# A nanobody interface on a bulb-type lectin domain

The binder covers a surface of β-strands and adjoining loops on a bulb-type lectin domain-containing protein from Cyanobacteriota. The strands present aromatic and aliphatic side chains among polar ones, and the loops add further polar and charged groups. The binder is a 118-residue nanobody. All structures and binding effects described here are computed predictions, not measurements.

Target sequence: MATLTLKNLYCIETEDIGADEPYLRVNGSRKWSSNSLNTGEDVDLFDRNGNPLKITFSGQAVISLYDSDGNHWYDRDDFLGSWTVTNQEIGRGDQLAFFNLDGANYQLAYEVTF

Starting nanobody sequence: QVQLQESGGGLVQAGGSLRLSCAASAALSRFDALGWYRQAPGKERAAAAAAYRGGGTWAADSVKGRFTISRDNAKNTVYLQMNSLKPEDTAVYYCAALRRGGNEFDYWGQGTQVTVSS

Backbone model:
């Protein structure tokens, strides 16, 4: 068992003109979302109670970033990329993941602990 | 091919300050992010600070409030100002750059040693 702490999401470039509506999944489960994040903005990541956003996992955790900017009936959320961590990162301190698909560019700061 | 060259490392007493420089062979506007990583003895590299296209910055929890990343675009140079240094800050410090559209830091310097004595 390991703990993934998601700490900060920085938007280097939005997927589309205007702000994105990003959300994060870990191993397929949505763990965080925002109604708005634009180029040059960041957000510290917390759960709904304002506590650090922590996810326990075994083996590996696949972090996926999406933009929910569809207002059309046929529009699907845009996949912006994924980043895989394992328990081998326990004790390495803060690390940076990047998500750069579909014209977007985001940086996620995270850490893996016991 | 982009080259990054660190300088400014050395030996410093705990509580002291040090400023690292990273000279790039290309304009800094060519990168989506510029960063400083550090590798302590027996550990893998960890991110210490980053600066982004558009002006935002980030610092790791272990150095937040003590380290500041900045840039001088006219000199193609990135800096890391390190204050209130502690023995656990002892590491090789690497400059890194993320090309525009990149998904991980593509360019790395050779590193500069920082040693903080108690």

Initially, the binder's CDR1 and CDR2 loops meet target Y10, I12 and Q107, while CDR3 lies against target L96, F98 and N100. The framework runs alongside target R92, D94 and Q95. Each design below carries substitutions chosen by a script and is compared with the template, meaning the best design so far. Substitutions always refer to the binder.

## CDR3 and CDR2 on the target's strands and loops

The first design combines G101D and F105V. In the template, the G101 backbone hydrogen-bonds to target N100, and F105 rests on target L96 and F98. Assessed against the target, the variant shows a large predicted loss in affinity. It cannot be placed reliably, so its contacts are unknown. Either the missing aromatic ring or the added charge could be responsible.

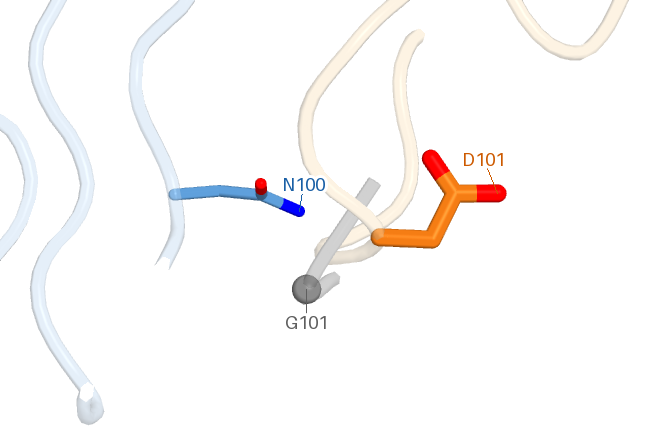
G101D is overlaid on the template's pose near target N100, with the old side chain in gray, the new one in orange and target residues in blue. Each close-up shows one of several predicted models, with close polar atoms joined by dashes; a bond that most other predictions lack is treated as absent in the text.

The next design pairs Y52N with G101N. Binder Y52 packs against target Y10, I12 and Q107 and hydrogen-bonds to Q107, while G101 bonds to target N100. With both substitutions, binding is expected to decrease sharply relative to the template. N101 keeps the backbone bond, and N52 still touches target Y10 and I12 but no longer Q107. That loss is a plausible cause, although this design does not separate the two substitutions.

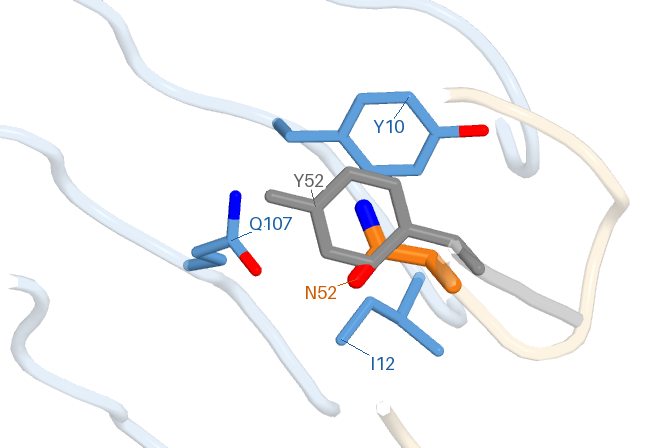
Y52N is shown with target Y10, I12 and Q107.

G101A adds a methyl group to the glycine whose backbone bonds to target N100. Of the template and this variant, neither is predicted to be the better binder, and the template stays. Alanine makes the same bond, which suggests that the loop does not need glycine's unusual flexibility here.

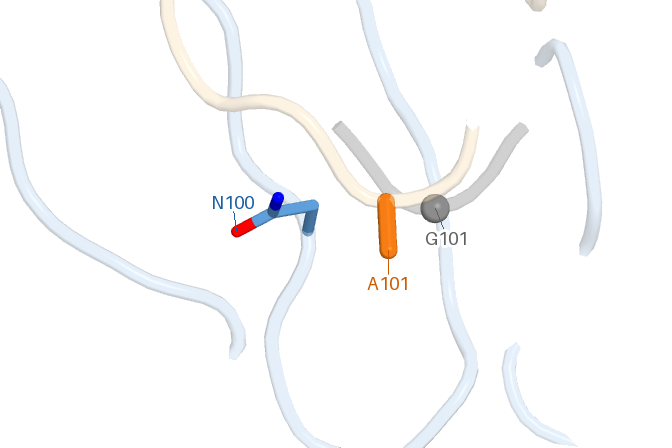
G101A is shown beside target N100.

G56Q and W58Y come together in CDR2. The G56 backbone hydrogen-bonds to target Y10, and W58 lies across target N8, D94, L96 and A109. By the model's reckoning, the variant is a much weaker binder than the template. No dependable pose emerges. Tyrosine may cover the patch less fully than tryptophan, or glutamine may distort the loop, and the two effects cannot be told apart.

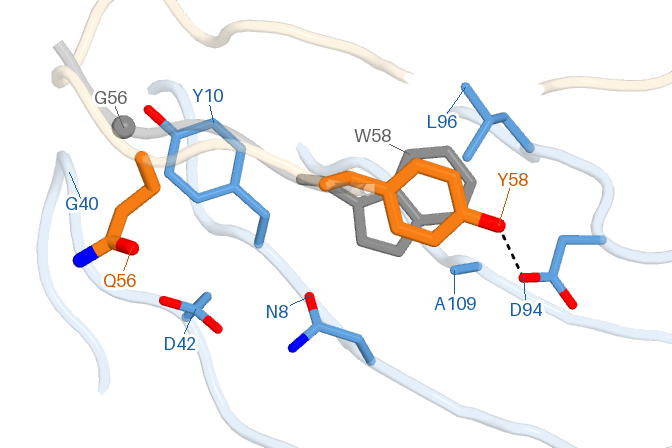
W58Y and G56Q are shown with target N8, Y10, D94, L96 and A109.

G101Q places a longer, neutral side chain on the residue bonded to target N100. Set against the template, the variant is indistinguishable in predicted binding and is not retained. Q101 keeps the backbone bond and adds a hydrogen bond to target E13. An exposed hydrogen bond often just replaces one with water, which may explain the lack of gain.

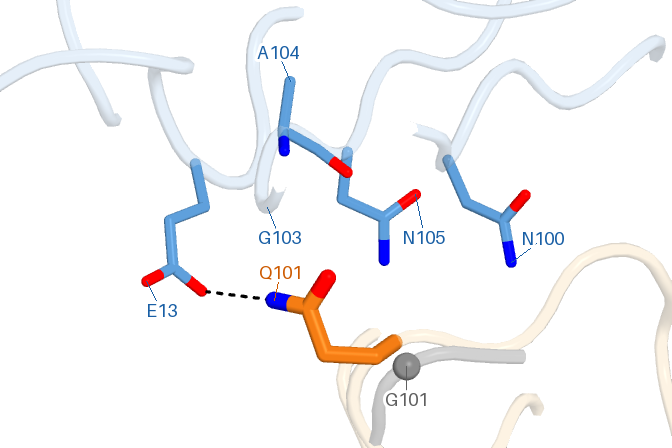
G101Q is shown with target E13, N100 and N105.

## CDR1 and the hydrophobic contacts

D32T replaces a CDR1 aspartate that touches target I12 and hydrogen-bonds to target N105. The variant shows essentially no change in computed affinity, so D32 stays. T32 packs against both target residues without the hydrogen bond. Elsewhere, binder G56 loses its bond to target Y10, binder W58 its contact with target D94, and binder D61 its salt bridge to target K7. These interactions may contribute little, or the new packing may offset them.

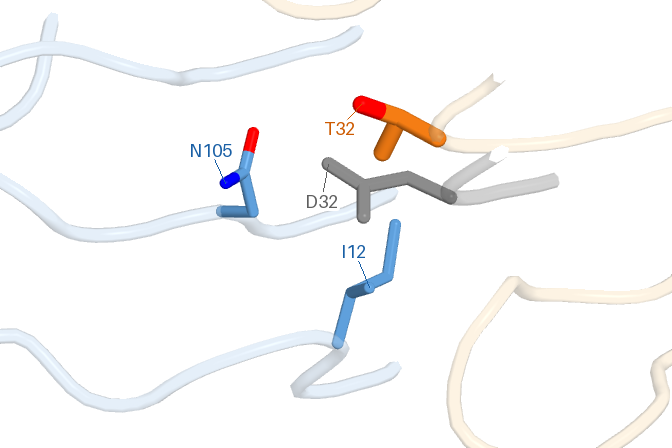
D32T is shown with target I12 and N105.

Y52V and F105Y alter two aromatic residues, the first lying on target Y10, I12 and Q107 and the second on target L96 and F98. Once both are made, binding is expected to decrease relative to the template. Y105 keeps the partners of the phenylalanine, whereas V52 keeps target Y10 and I12 but loses Q107. The contacts point to position 52, though a cost from the new hydroxyl at 105 remains possible.

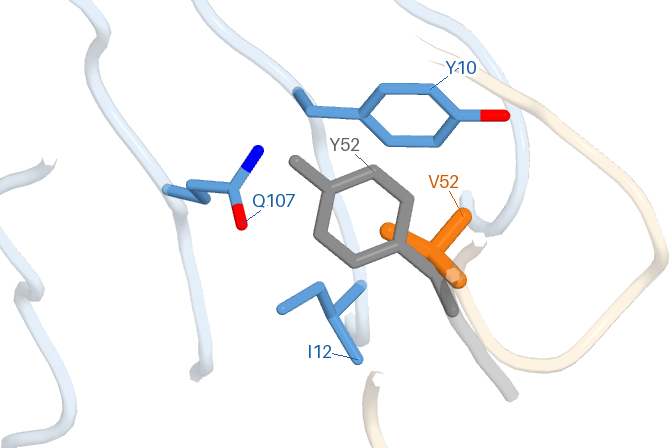
Y52V is shown with target Y10, I12 and Q107.

L98M and F105L change the CDR3 residues that pack against target F98, with F105 also covering target L96. Of the two designs, the template is predicted to be the better binder by far. The variant's position on the target is uncertain. Both new side chains are hydrophobic, so shape or aromatic character probably matters at one or both positions.

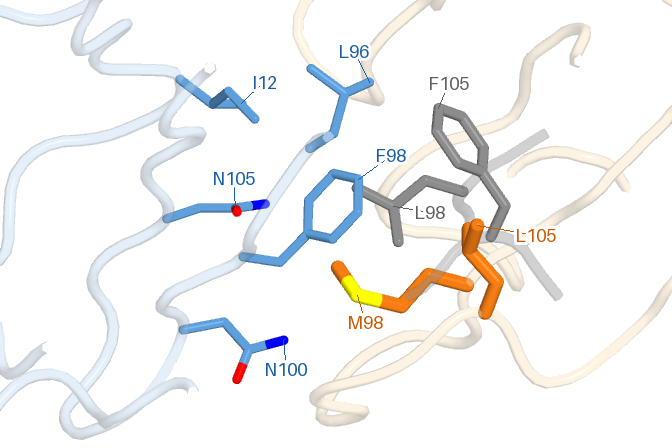
L98M and F105L are shown with target I12, L96, F98 and N100.

Y52D puts a carboxylate in place of the ring that spans target Y10, I12 and Q107. The model rates this variant a much weaker binder than the template. D52 touches target Y10 and I12 and hydrogen-bonds to Y10, but Q107 is released, and binder D61 loses its salt bridge to target K7. The new bond probably cannot repay the lost contacts and the cost of stripping water from a charge beside nonpolar groups.

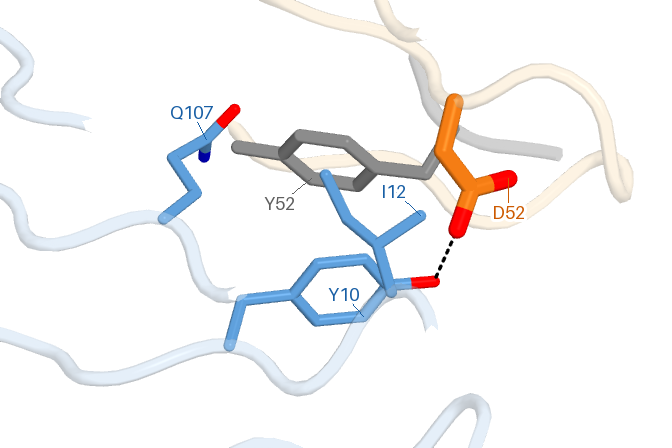
Y52D is shown with target Y10, I12 and Q107.

## Charges around CDR1 and CDR3

R30S and E104R change two residues that have no steady contact with the target. Set against the template, the variant is found to be superior in predicted binding, and it becomes the new template. S30 remains free of steady contacts, and R104 only grazes target F98, so contacts do not explain the gain. A more favorable distribution of charge is possible, but neither substitution can be credited alone.

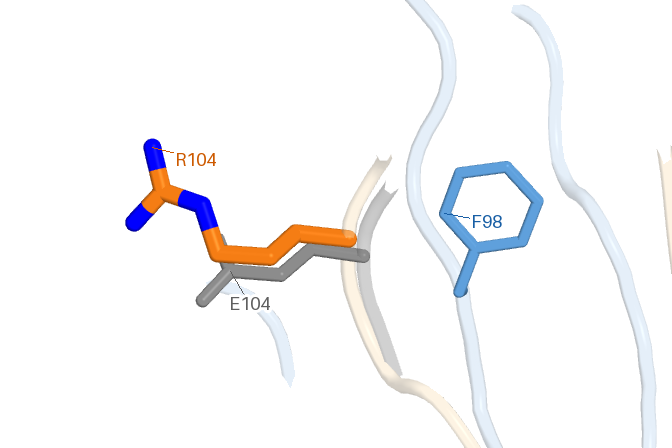
E104R is shown near target F98.

G101R, made on the template carrying S30 and R104, replaces the glycine bonded to target N100. The variant registers a large loss in predicted affinity. The model finds no convincing placement for it. Since alanine and glutamine are tolerated on the earlier template, arginine's charge or long reach may be at fault, perhaps in combination with binder R104 in the same loop.

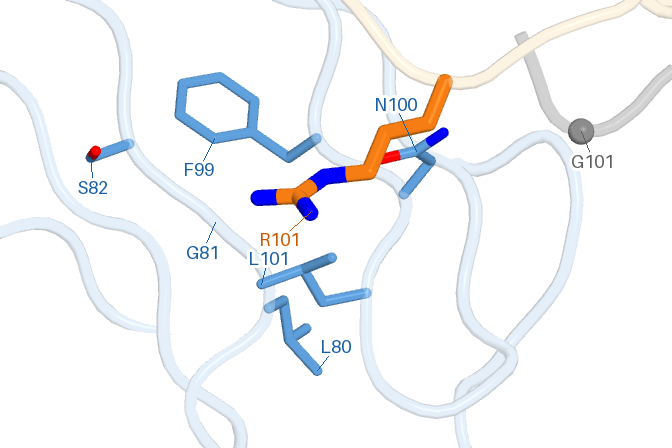
G101R is overlaid on the template's pose near target L80, S82, F99 and N100.

## The CDR2 face

Y52N now appears alone, removing the ring that contacts target Y10, I12 and Q107. Binding is expected to decrease relative to the template. N52 again keeps target Y10 and I12 and loses Q107, as valine and aspartate do, which supports a role for tyrosine's reach. The larger loss alongside G101N hints at an added cost from that substitution, although the templates differ.

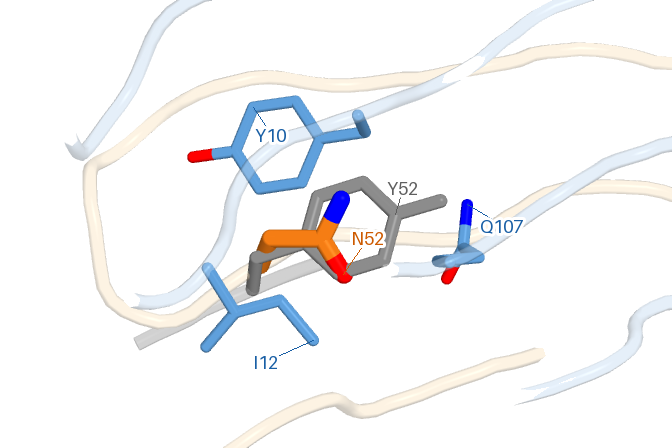
Y52N is shown among target Y10, I12 and Q107.

W58N exchanges the indole lying on target N8, D94, L96 and A109 for a small amide. Between template and variant, the prediction strongly favors the template. No reliable complex is obtained. Asparagine is probably too small and polar to cover the same surface.

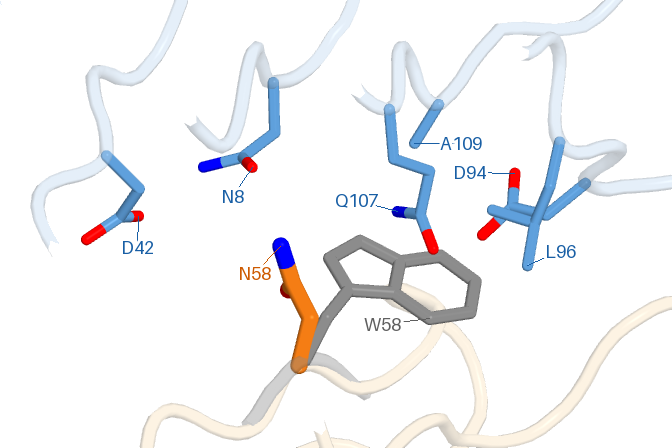
W58N is overlaid on the template's pose near target N8, D94, L96 and A109.

W58K substitutes a flexible, charged chain for the same indole on target N8, D94, L96 and A109. By the model's reckoning, this variant binds far more weakly than the template. Its pose is unresolved, so nothing supports a salt bridge to the nearby target D94. Together with W58N, the result suggests that this patch calls for a broad, flat ring system.

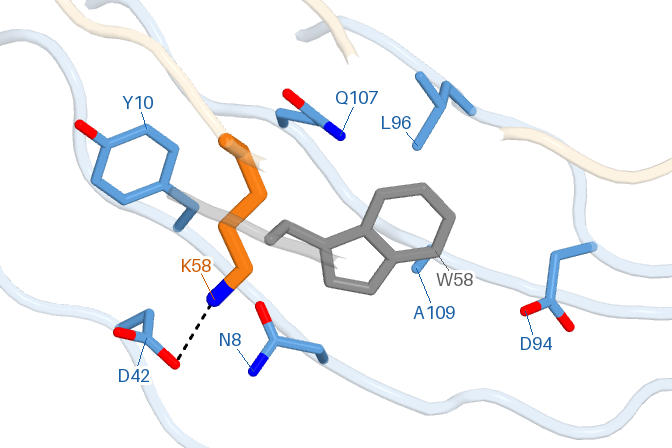
W58K is shown with target N8, D42, D94, L96 and A109.

G54L adds a branched hydrophobic side chain where glycine makes no lasting target contact. Compared with the template, the variant has superior predicted binding, and L54 is carried forward. The leucine packs against target E13, while binder A46 gains contact with target G93 and binder R104 with target W83. The links from binder G56 to target Y10, W58 to target D94 and D61 to target K7 are lost. The gain may come from leucine's own packing or from a small shift of the whole binder.

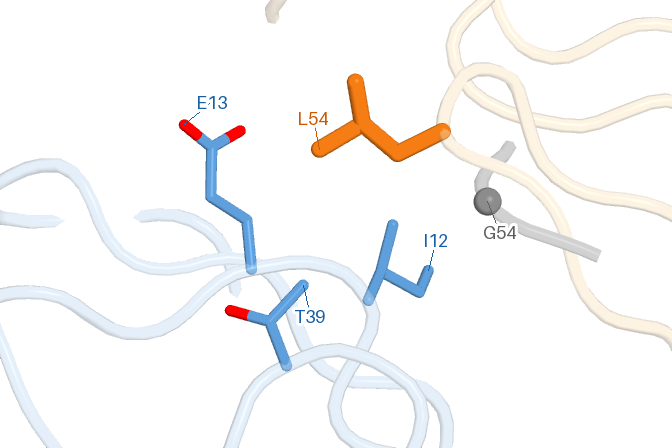
G54L is shown with target I12, E13 and T39.

## CDR3 beside target F98 and N100

L98I moves the branch point of a binder side chain that rests on target F98. Evaluated against the target, the variant shows no appreciable change in predicted affinity, and leucine stays. I98 keeps the contact, although binder D32 loses its hydrogen bond to target N105 and binder R53 its salt bridge to target E13. Either branched side chain appears to fill this space adequately.

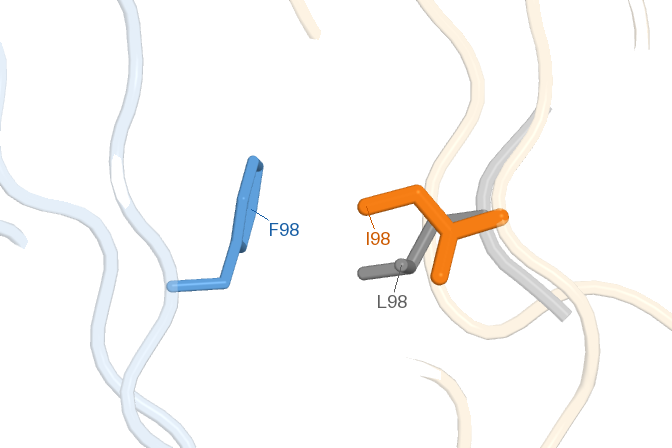
L98I is shown against target F98.

G101F introduces an aromatic ring at the glycine bonded to target N100. Binding is expected to stay level with the template, which is kept. The backbone bond persists, the ring gains no steady partner, and binder R104 loses its packing against target W83. Tolerance of phenylalanine argues that bulk alone does not explain the G101R result.

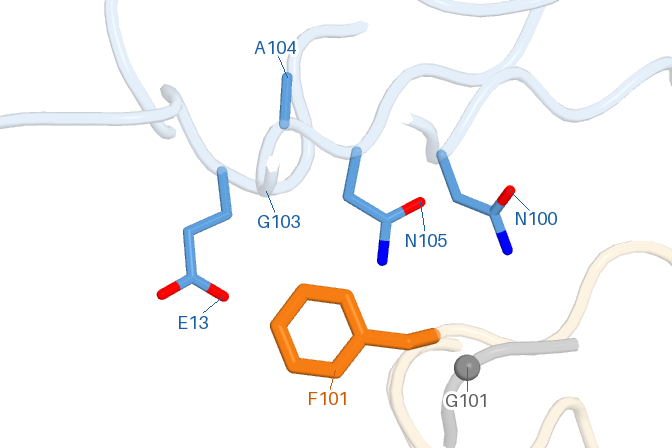
G101F is shown with target E13, N100 and N105.

## Binder loops around target I12, E13 and W83

L54D and R104E place acidic groups at positions that pack against target E13 and W83, respectively. Of the two designs, the template is much the better predicted binder. D54 hydrogen-bonds to target Y10 and the backbone of target G40, E104 only brushes target W83 and F98, and binder W58 regains target D94. Lost packing and repulsion from acidic target residues such as E13 may outweigh the new bonds, but the share of each substitution is unknown.

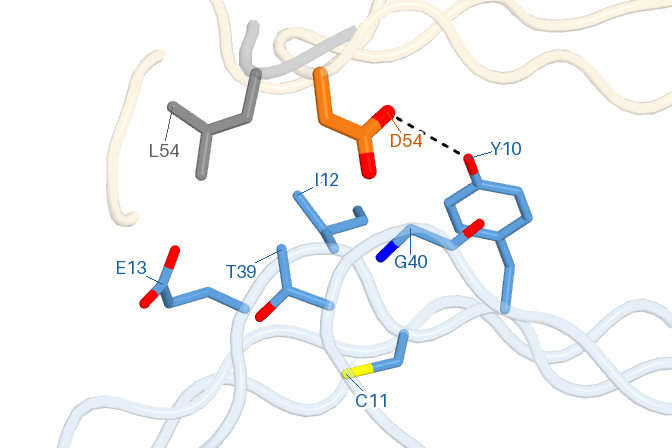
L54D is shown with target Y10, E13, T39 and G40.

A33V enlarges a CDR1 alanine that makes only glancing contact with target F98. By the model's reckoning, the variant is a stronger binder than the template, and it is adopted. V33 packs against target I12, as does binder D32 once more. Binder W58 recovers target D94, and binder D61 its salt bridge to target K7. In exchange, the contacts of binder A46, Y52 and R53 with target G93, I12 and E13, respectively, are lost. Valine's extra methyl groups probably fill space beside target I12, though the wider rearrangement may contribute.

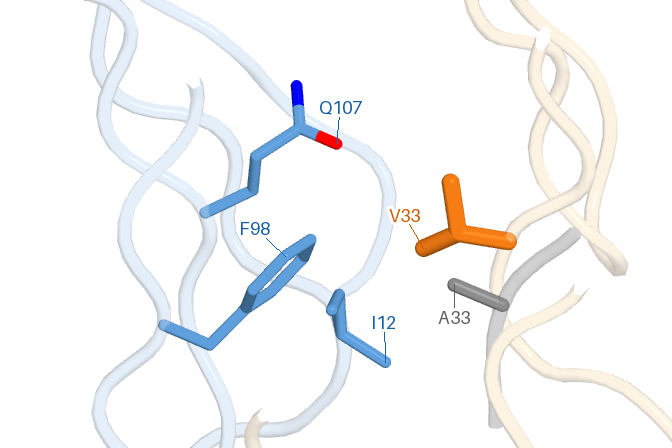
A33V is shown with target I12, F98 and Q107.

## The complete interface

The best design overall carries R30S, A33V, G54L and E104R. Its predicted binding is far better than that of the starting nanobody, and its interface is modelled with confidence.

Final nanobody sequence: QVQLQESGGGLVQAGGSLRLSCAASAALSSFDVLGWYRQAPGKERAAAAAAYRLGGTWAADSVKGRFTISRDNAKNTVYLQMNSLKPEDTAVYYCAALRRGGNRFDYWGQGTQVTVSS

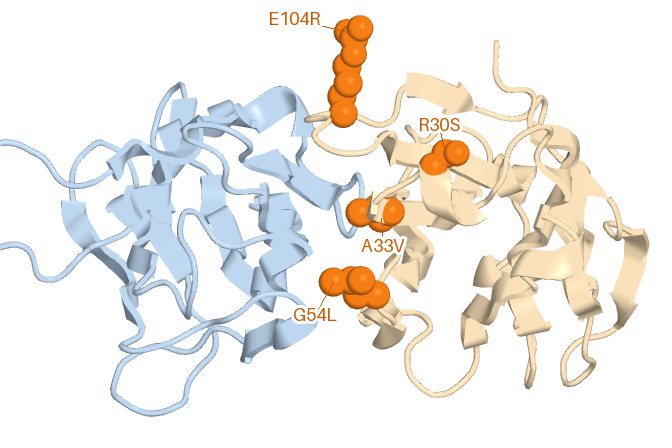
The final complex shows the target in pale blue and the binder in pale orange, with side chains that differ from the start as orange spheres.

The predictions favor a binder that covers the target's strands with aromatic and branched hydrophobic side chains. The clearest preferences are for tryptophan at 58, over target N8, D94, L96 and A109, and tyrosine at 52, reaching target Y10 and Q107. Valine at 33 suits target I12, and leucine or isoleucine at 98 suits target F98. Phenylalanine at 105 also appears worth keeping, although it is changed only in paired substitutions. Backbone hydrogen bonds from binder R45 and A47 to target Q95 and D94 are present at both start and finish, but their contribution is untested.

At the margins, the predictions favor leucine over glycine at 54, and serine at 30 together with arginine at 104, though none is a steady contact in the final model. Position 32 accepts aspartate or threonine. Position 101 engages target N100 through its backbone and accepts glycine, alanine, glutamine or phenylalanine. The predictions disfavor small side chains at 52, polar or charged replacements for the ring at 58, arginine at 101, and the acidic pair at 54 and 104. Where a design gains hydrogen bonds but gives up packing at 52 or 54, predicted binding falls, which suggests that close coverage of this surface matters more than extra polar contacts.